# Nanobody variants against the HicA-like protein YcfA

The target was YcfA, a predicted bacterial RNA binding protein of the HicA-like mRNA interferase family.

Target sequence: MRLPHEDTCPYRWDTMPDMKVKEFISLLERDGWIQVRQKGSHRQFRHPTKPGTVTVAGKPSADIPPGTLASALKQAGLTLGE

Starting nanobody (VHH), numbered sequentially along the chain: EVQLVESGGGVVQPGRSLRLSCAASGFTDDFYYYHWVRQAPGKGLEWIGNIFLDDSTDYNPSLKSLVTISRDDSTNTLYLQMNSLRAEDTAIYYCARLSLDTSTSDLYLYWGKGTLVTVSS

Computed backbone of the complex, before any changes:
């Protein structure tokens, strides 16, 4: 599906509204990531079958900068469909 | 085949209220949530708010007093209530659905086609 007046890309993740920290945490937890540490506003997650850790910074209501979100999705093995 | 269809747009007078709908069909995923987003002529996308499966909501602080997002599980329909409309609220309004397929760890972002709201002065 594409936006009106947008005919160069069917789905534009770069035009998506900024994702909030609470939204991303919800996606991680639904995908099986478990919070293993919290230091201030920094939360670390591990997955029983995926390697590495994912660190999510910020208050739950804060926006995640797009570059930070892209890196975190990649680290979590959450693949953008299409 | 998945589909999001917005409706309820049209021409309204300033100061009036309007309720937009977004009908979802064909979806089989078990984890998702919705956004409302708008785009004024010549402007970028502006996030209005979101609603999660437990009906909790978050709003753009600049719009929070003017909008309410709700949904009806029985009809797979998402709503946007807008009050005290102004000329600057003229825009194409979109619903978007972010879905997670937990078996593949794939994220999908679906957009509706949009519905035009024109607030005539």
């Amino acid at each position: 599906m594409r936006l009106p007046h947008e005919d160069t890309c069917p789905y534009r993740w770069d035009t998506m509204p900024d994702m909030k920290v609470k939204e991303f945490i919800s996606l991680l937890e639904r995908d099986g990531w478990i919070q293993v540490r919290q230091k201030g506003s920094h939360r670390q997650f591990r997955h029983p079958t995926k390697p590495g850790t994912v660190t999510v910074a910020g208050k739950p209501s804060a926006d995640i900068p797009p570059g930070t979100l892209a890196s975190a999705l990649k680290q979590a093995g959450l693949t953008l469909g299409e | 085949e998945v589909q999001l269809v917005e409706s309820g747009g049209g021409v309204v007078q300033p100061g009036r209220s309007l309720r937009l709908s977004c009908a979802a069909s064909g979806f089989t995923d078990d984890f998702y949530y919705y956004h409302w987003v708008r785009q004024a002529p010549g402007k970028g996308l502006e996030w209005i708010g979101n609603i999660f499966l437990d009906d909790s909501t978050d709003y753009n602080p600049s719009l929070k007093s003017l909008v309410t997002i709700s949904r009806d599980d029985s009809t797979n329909t998402l709503y946007l209530q807008m009050n005290s409309l102004r000329a600057e609220d003229t825009a194409i309004y979109y619903c978007a659905r972010l879905s997670l397929d937990t078996s593949t760890s794939d994220l999908y972002l679906y957009w509706g086609k949009g519905t035009l709201v024109t607030v005539s002065s």

Every structure and outcome here was computed, not measured in an assay.

## CDR3 and the target's C-terminal tail

If I had to sum up the prediction for L107W, in CDR3, it'd be "much worse". In the starting design, Leu107 rested against the target's Trp13, Leu27, Leu78 and Leu80, while its backbone hydrogen-bonded to that of target Thr79 and Gly81. The tryptophan design could not be placed reliably on the target. My inference is that the bulky indole did not fit where leucine had.

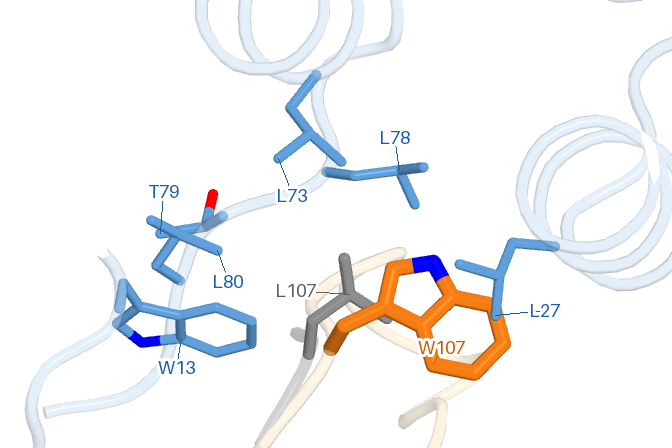
L107W laid onto the earlier pose, with the old side chain in gray, the new one in orange, and target Trp13, Leu27, Leu78 and Leu80 in blue. Here and below, any dashes link polar atoms that lie close in one sampled model; the text counts only contacts that most of the models share.

According to the structural model, L109I, two residues along, decreased binding to the target. Leu109 had lain against target Trp13 and Met16, and with isoleucine there was no dependable complex to inspect. The two side chains are equally large, but isoleucine branches closer to the backbone, so shape may have been the problem.

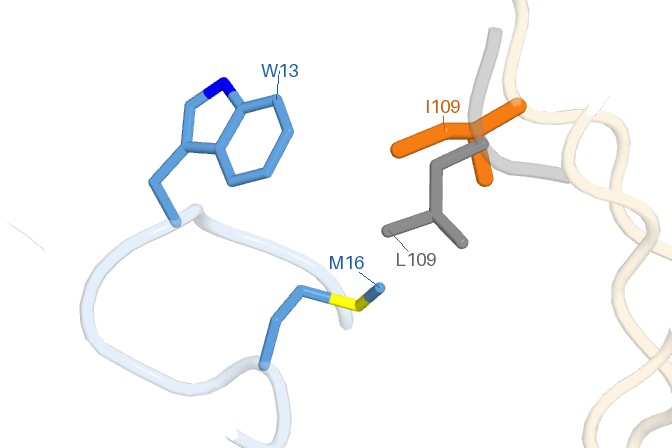
L109I beside target Trp13 and Met16.

The predicted outcome of D106L, also in CDR3, was a large improvement in engagement of the target. Asp106 had only grazed target Thr79, whereas leucine settled against both Thr79 and Gly81, and the binder shifted position. It probably helped to replace a carboxylate, which is costly to shield from water without a partner, with a neutral group that could lie along the tail. This design became the incumbent.

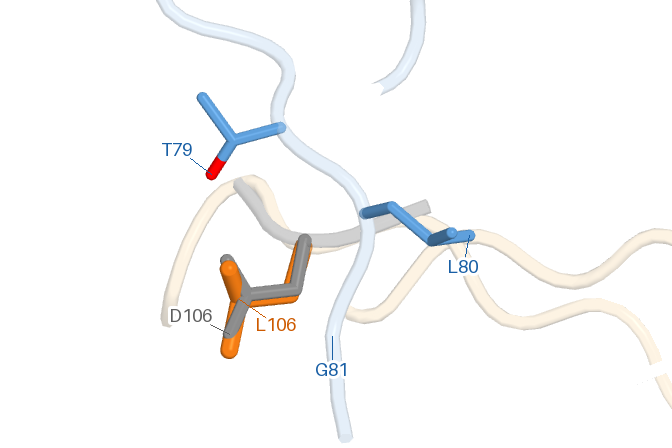
D106L beside target Thr79, Leu80 and Gly81.

In the predictions, L107S appeared to compromise binding severely. The incumbent's Leu107 touched target Leu27 and retained its backbone hydrogen bonds to Thr79 and Gly81, but the serine design gave no trustworthy arrangement. Serine offers the same backbone groups, which suggests that the pairing needed support from a nonpolar side chain.

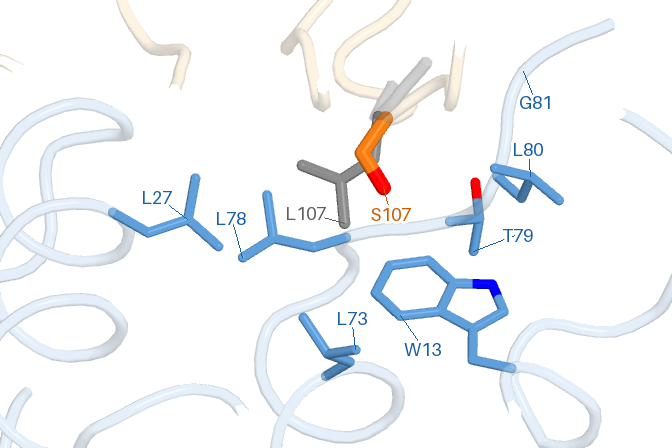
L107S laid onto the earlier pose, near target Leu27, Thr79, Leu80 and Gly81.

S105G in the binder's CDR3 was expected to lower affinity sharply. Ser105 had hydrogen-bonded to target Asp31 and Lys50 while pairing its backbone with Thr79, tying three parts of the target together. The glycine design's placement was uncertain. Glycine removes the hydroxyl and makes a loop more flexible, and either effect could have contributed.

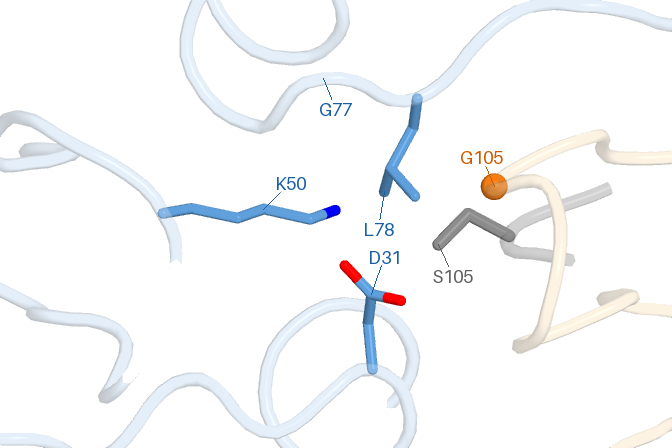
S105G with target Asp31, Lys50, Gly77 and Leu78.

## CDR1 and the target helix

Introducing Y33K into CDR1 raised the binder's predicted affinity. Tyr33 had leaned on target Met19 and Glu23. Lysine stayed against Glu23, formed a salt bridge with it and hydrogen-bonded to the backbone of target Asp18. Those polar contacts seem to have outweighed the loss of a salt bridge between binder Asp30 and target Arg30. The incumbent now carried D106L and Y33K.

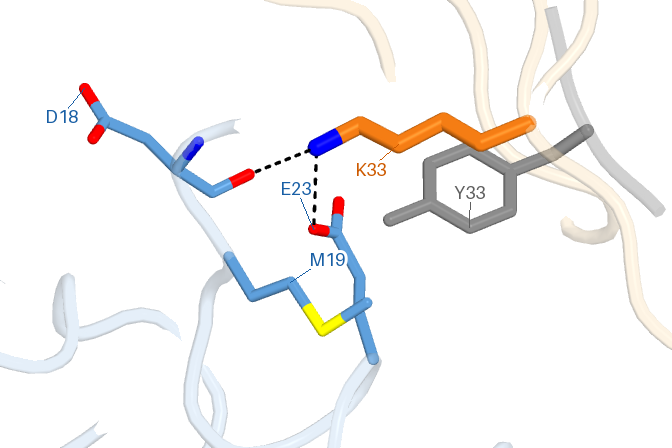
Y33K with target Asp18, Met19 and Glu23.

My short verdict on the prediction for F31L, also in CDR1, would be "far worse". Phe31 had covered Ser26, Leu27 and Arg30 on the target helix, and leucine reached only Leu27. As the binder moved, its His35 and Val37 left target Trp13, its Phe52 traded target Ser26 for Lys22, and its Leu109 met target Tyr11. A broad, flat ring apparently suited this helix surface better than a smaller, branched group.

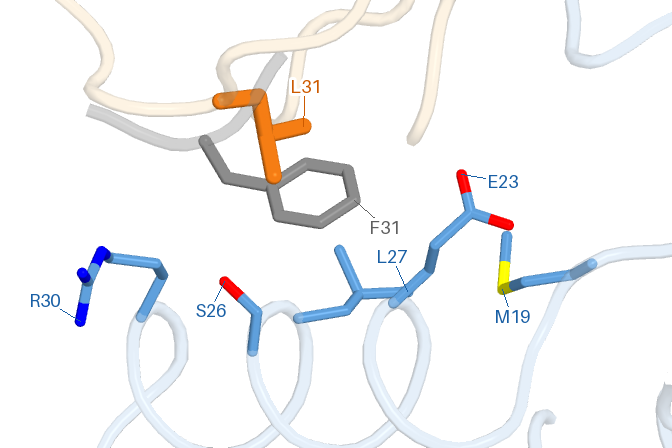
F31L facing target Ser26, Leu27 and Arg30.

According to the model, K33R greatly decreased binding. Yet arginine made the same contacts as lysine: packing and a salt bridge with target Glu23, plus the hydrogen bond to the Asp18 backbone. The local contacts therefore don't explain the result. The larger guanidinium group may have displaced the binder, whose His35 and Val37 lost target Trp13 and whose Phe52 lost target Ser26, while framework Tyr94 picked up target Pro4.

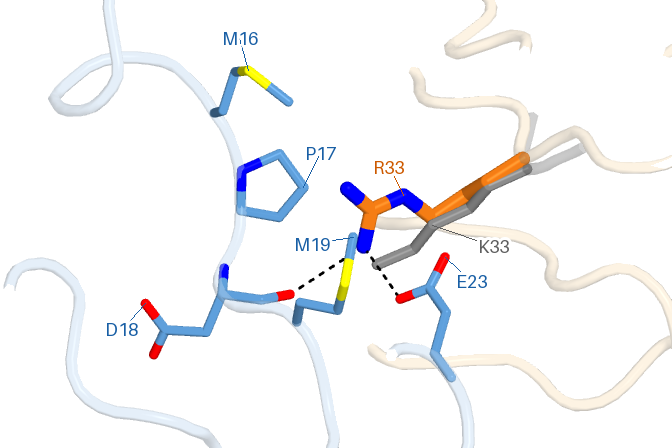
K33R with target Asp18, Met19 and Glu23.

## CDR3 between the tail and the Met16 loop

The computed outcome of Y108Q, in CDR3, was essentially no change in engagement. Tyr108 had rested on target Gly81, while glutamine only brushed Gly81 and Glu82. Elsewhere, binder His35 and Val37 left target Trp13, but Val37 found target Met16, binder Asp30 gained a backbone hydrogen bond to target Arg30, and binder Asp58 moved away from the like charge of target Asp63. Gains and losses may have cancelled, and the incumbent kept Tyr108.

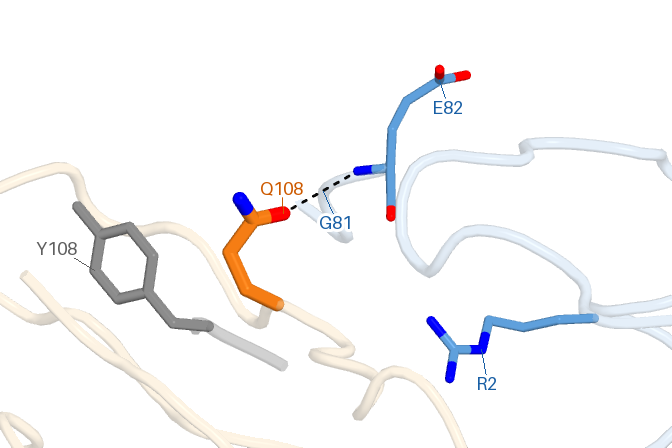
Y108Q near target Arg2, Gly81 and Glu82.

As modelled, L107Q appeared to weaken binding drastically. In this incumbent, Leu107 sat among target Met16, Leu27 and Leu80, with its backbone still paired to the tail. No credible complex emerged for glutamine. It is close to leucine in size, so I suspect the cost lay in putting a polar amide among hydrophobic neighbours.

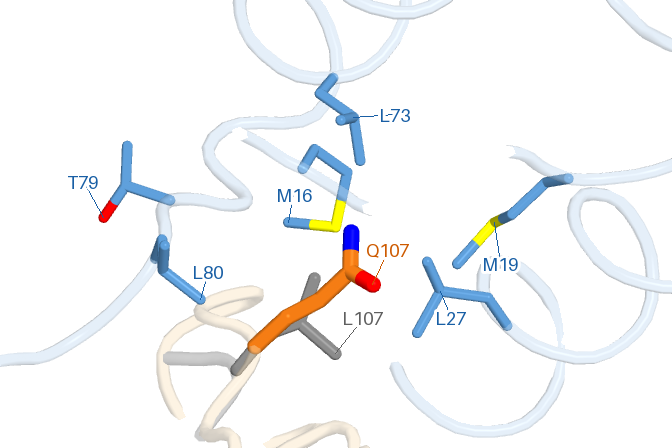
L107Q laid onto the earlier pose, among target Met16, Leu27 and Leu80.

L98F, at the base of the binder's CDR3, was expected to cause a large drop in affinity. Leu98 had made only glancing contact with target Met16 and Met19, and the phenylalanine design could not be positioned with confidence. Light contact does not guarantee spare room: the ring may have crowded either the target or the binder's own loop.

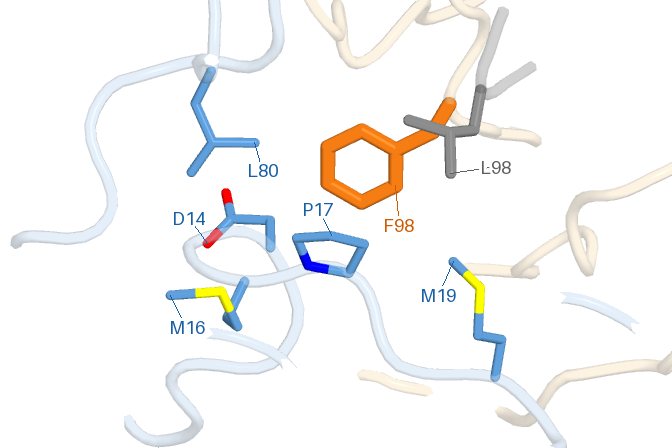
L98F near target Met16, Pro17 and Met19.

## CDR1 from the helix to target Trp13

Introducing K33N into CDR1 lowered predicted affinity. Asparagine still touched target Glu23 and hydrogen-bonded to it, but the salt bridge and the bond to the target's Asp18 backbone were gone. The binder also shifted, exchanging several packing contacts. A short, neutral side chain presumably lacked the reach and charge that lysine had supplied.

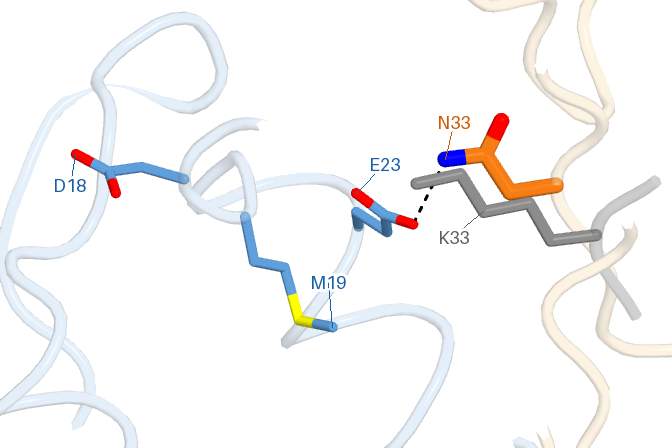
K33N with target Asp18, Met19 and Glu23.

Summed up briefly, the prediction for F31M was "much worse". The incumbent's Phe31 spanned target Ser26, Leu27 and Arg30, whereas methionine left the binding mode unresolved. Taken with the leucine design, this suggests that hydrophobicity alone was not enough, and that the rigid aromatic face mattered.

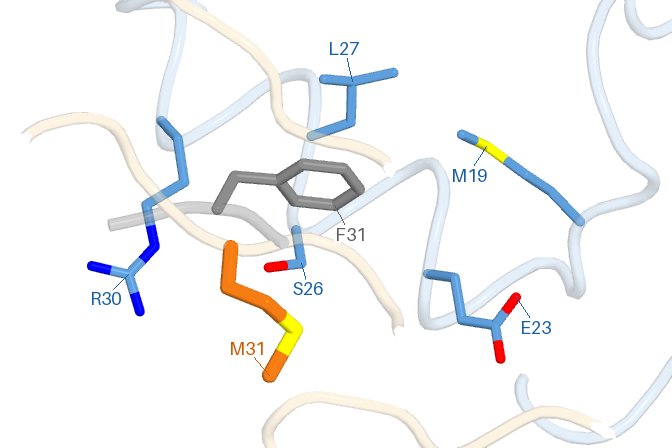
F31M laid onto the earlier pose, facing target Ser26, Leu27 and Arg30.

The structural model indicated that H35I, at the end of CDR1, decreased binding. His35 had touched target Trp13, and isoleucine contacted target Pro17 instead. In the shifted complex, binder Phe31 lost its hold on the helix, while its neighbour Tyr32 moved onto target Ser26 and Leu27 and hydrogen-bonded to the Glu23 backbone. I read that as an incomplete replacement for the Phe31 packing.

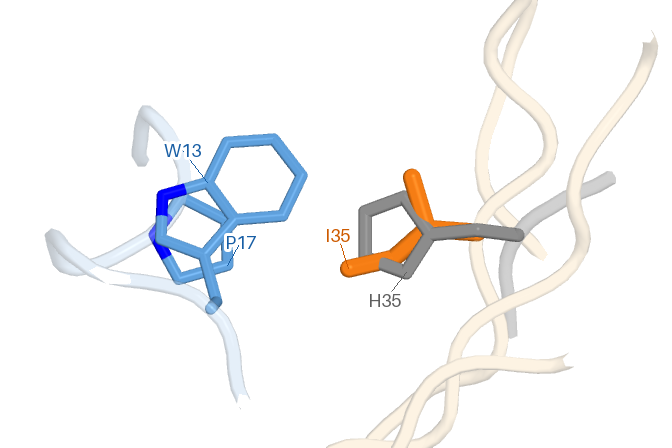
H35I with target Trp13 and Pro17.

## CDR3 along target Thr79 to Gly81

The predicted outcome of L107K for engagement of the target was a heavy loss. Leucine had nestled against target Met16, Leu27 and Leu80, and lysine yielded no reliable structure of the complex. Despite its long hydrocarbon stem, lysine ends in a charge that this nonpolar patch probably could not accommodate.

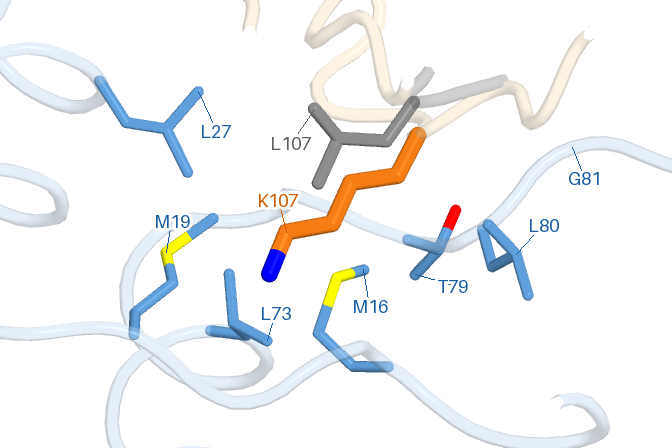
L107K laid onto the earlier pose, among target Met16, Leu27 and Leu80.

Going by the prediction, L106T in CDR3 appeared to boost binding. Leucine's packing against target Thr79 and Gly81 gave way to a hydrogen bond from threonine to Thr79, while binder Val37 lost contact with target Trp13. Since leucine had beaten aspartate and threonine beat leucine, the position seems to have preferred a neutral residue, especially one able to hydrogen-bond. This mutation was kept.

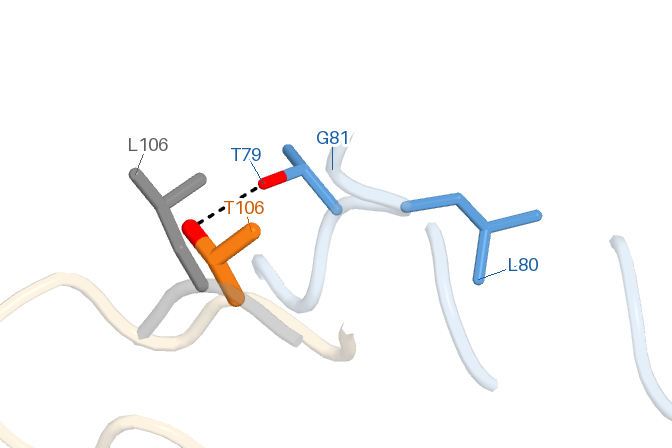
L106T beside target Thr79, Leu80 and Gly81.

## The whole interface

The best design in the series differed from the start by Y33K and D106T. It was predicted to bind far better than the starting nanobody, and its interface was modelled with confidence.

Final sequence: EVQLVESGGGVVQPGRSLRLSCAASGFTDDFYKYHWVRQAPGKGLEWIGNIFLDDSTDYNPSLKSLVTISRDDSTNTLYLQMNSLRAEDTAIYYCARLSLDTSTSTLYLYWGKGTLVTVSS

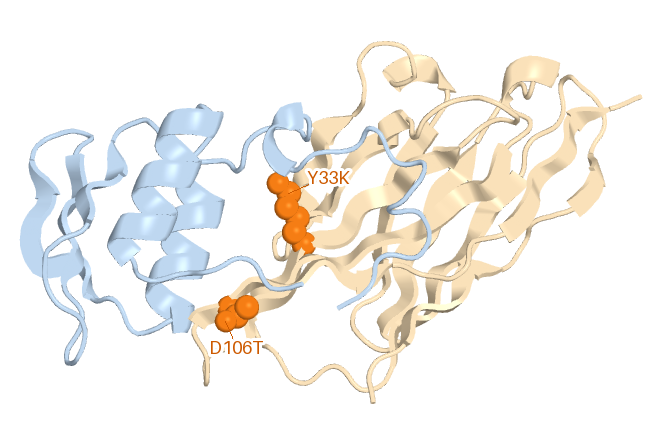
The final complex, with the target in pale blue, the binder in pale orange, and the Y33K and D106T side chains as orange spheres.

For this target, the predictions favored a CDR3 that paired its backbone with the C-terminal tail at Thr79 and Gly81. Within that loop, they favored Ser105 for hydrogen bonds to target Asp31 and Lys50, a neutral hydrogen-bonding residue such as Thr106, and Leu107 against target Leu27 and Leu80. Binder position 108 was more forgiving, with tyrosine and glutamine faring about equally.

On the helix side, they favored an aromatic Phe31 across target Ser26, Leu27 and Arg30, and Lys33 opposite target Glu23. The final model also had CDR2 salt bridges from Asp54 to target Lys22 and from Asp58 to target Lys20, with framework Trp47 on target Pro17, although no mutation tested their importance.

The changes to avoid, on these predictions, were bulky, polar or charged residues at binder position 107, glycine at 105, aspartate at 106 and loss of the ring at 31. His35 also did better than isoleucine, and Lys33 better than asparagine. Even K33R, L109I and L98F were predicted to weaken binding, so preserving charge or hydrophobicity was not enough at those positions, where side-chain shape seemed to matter as well.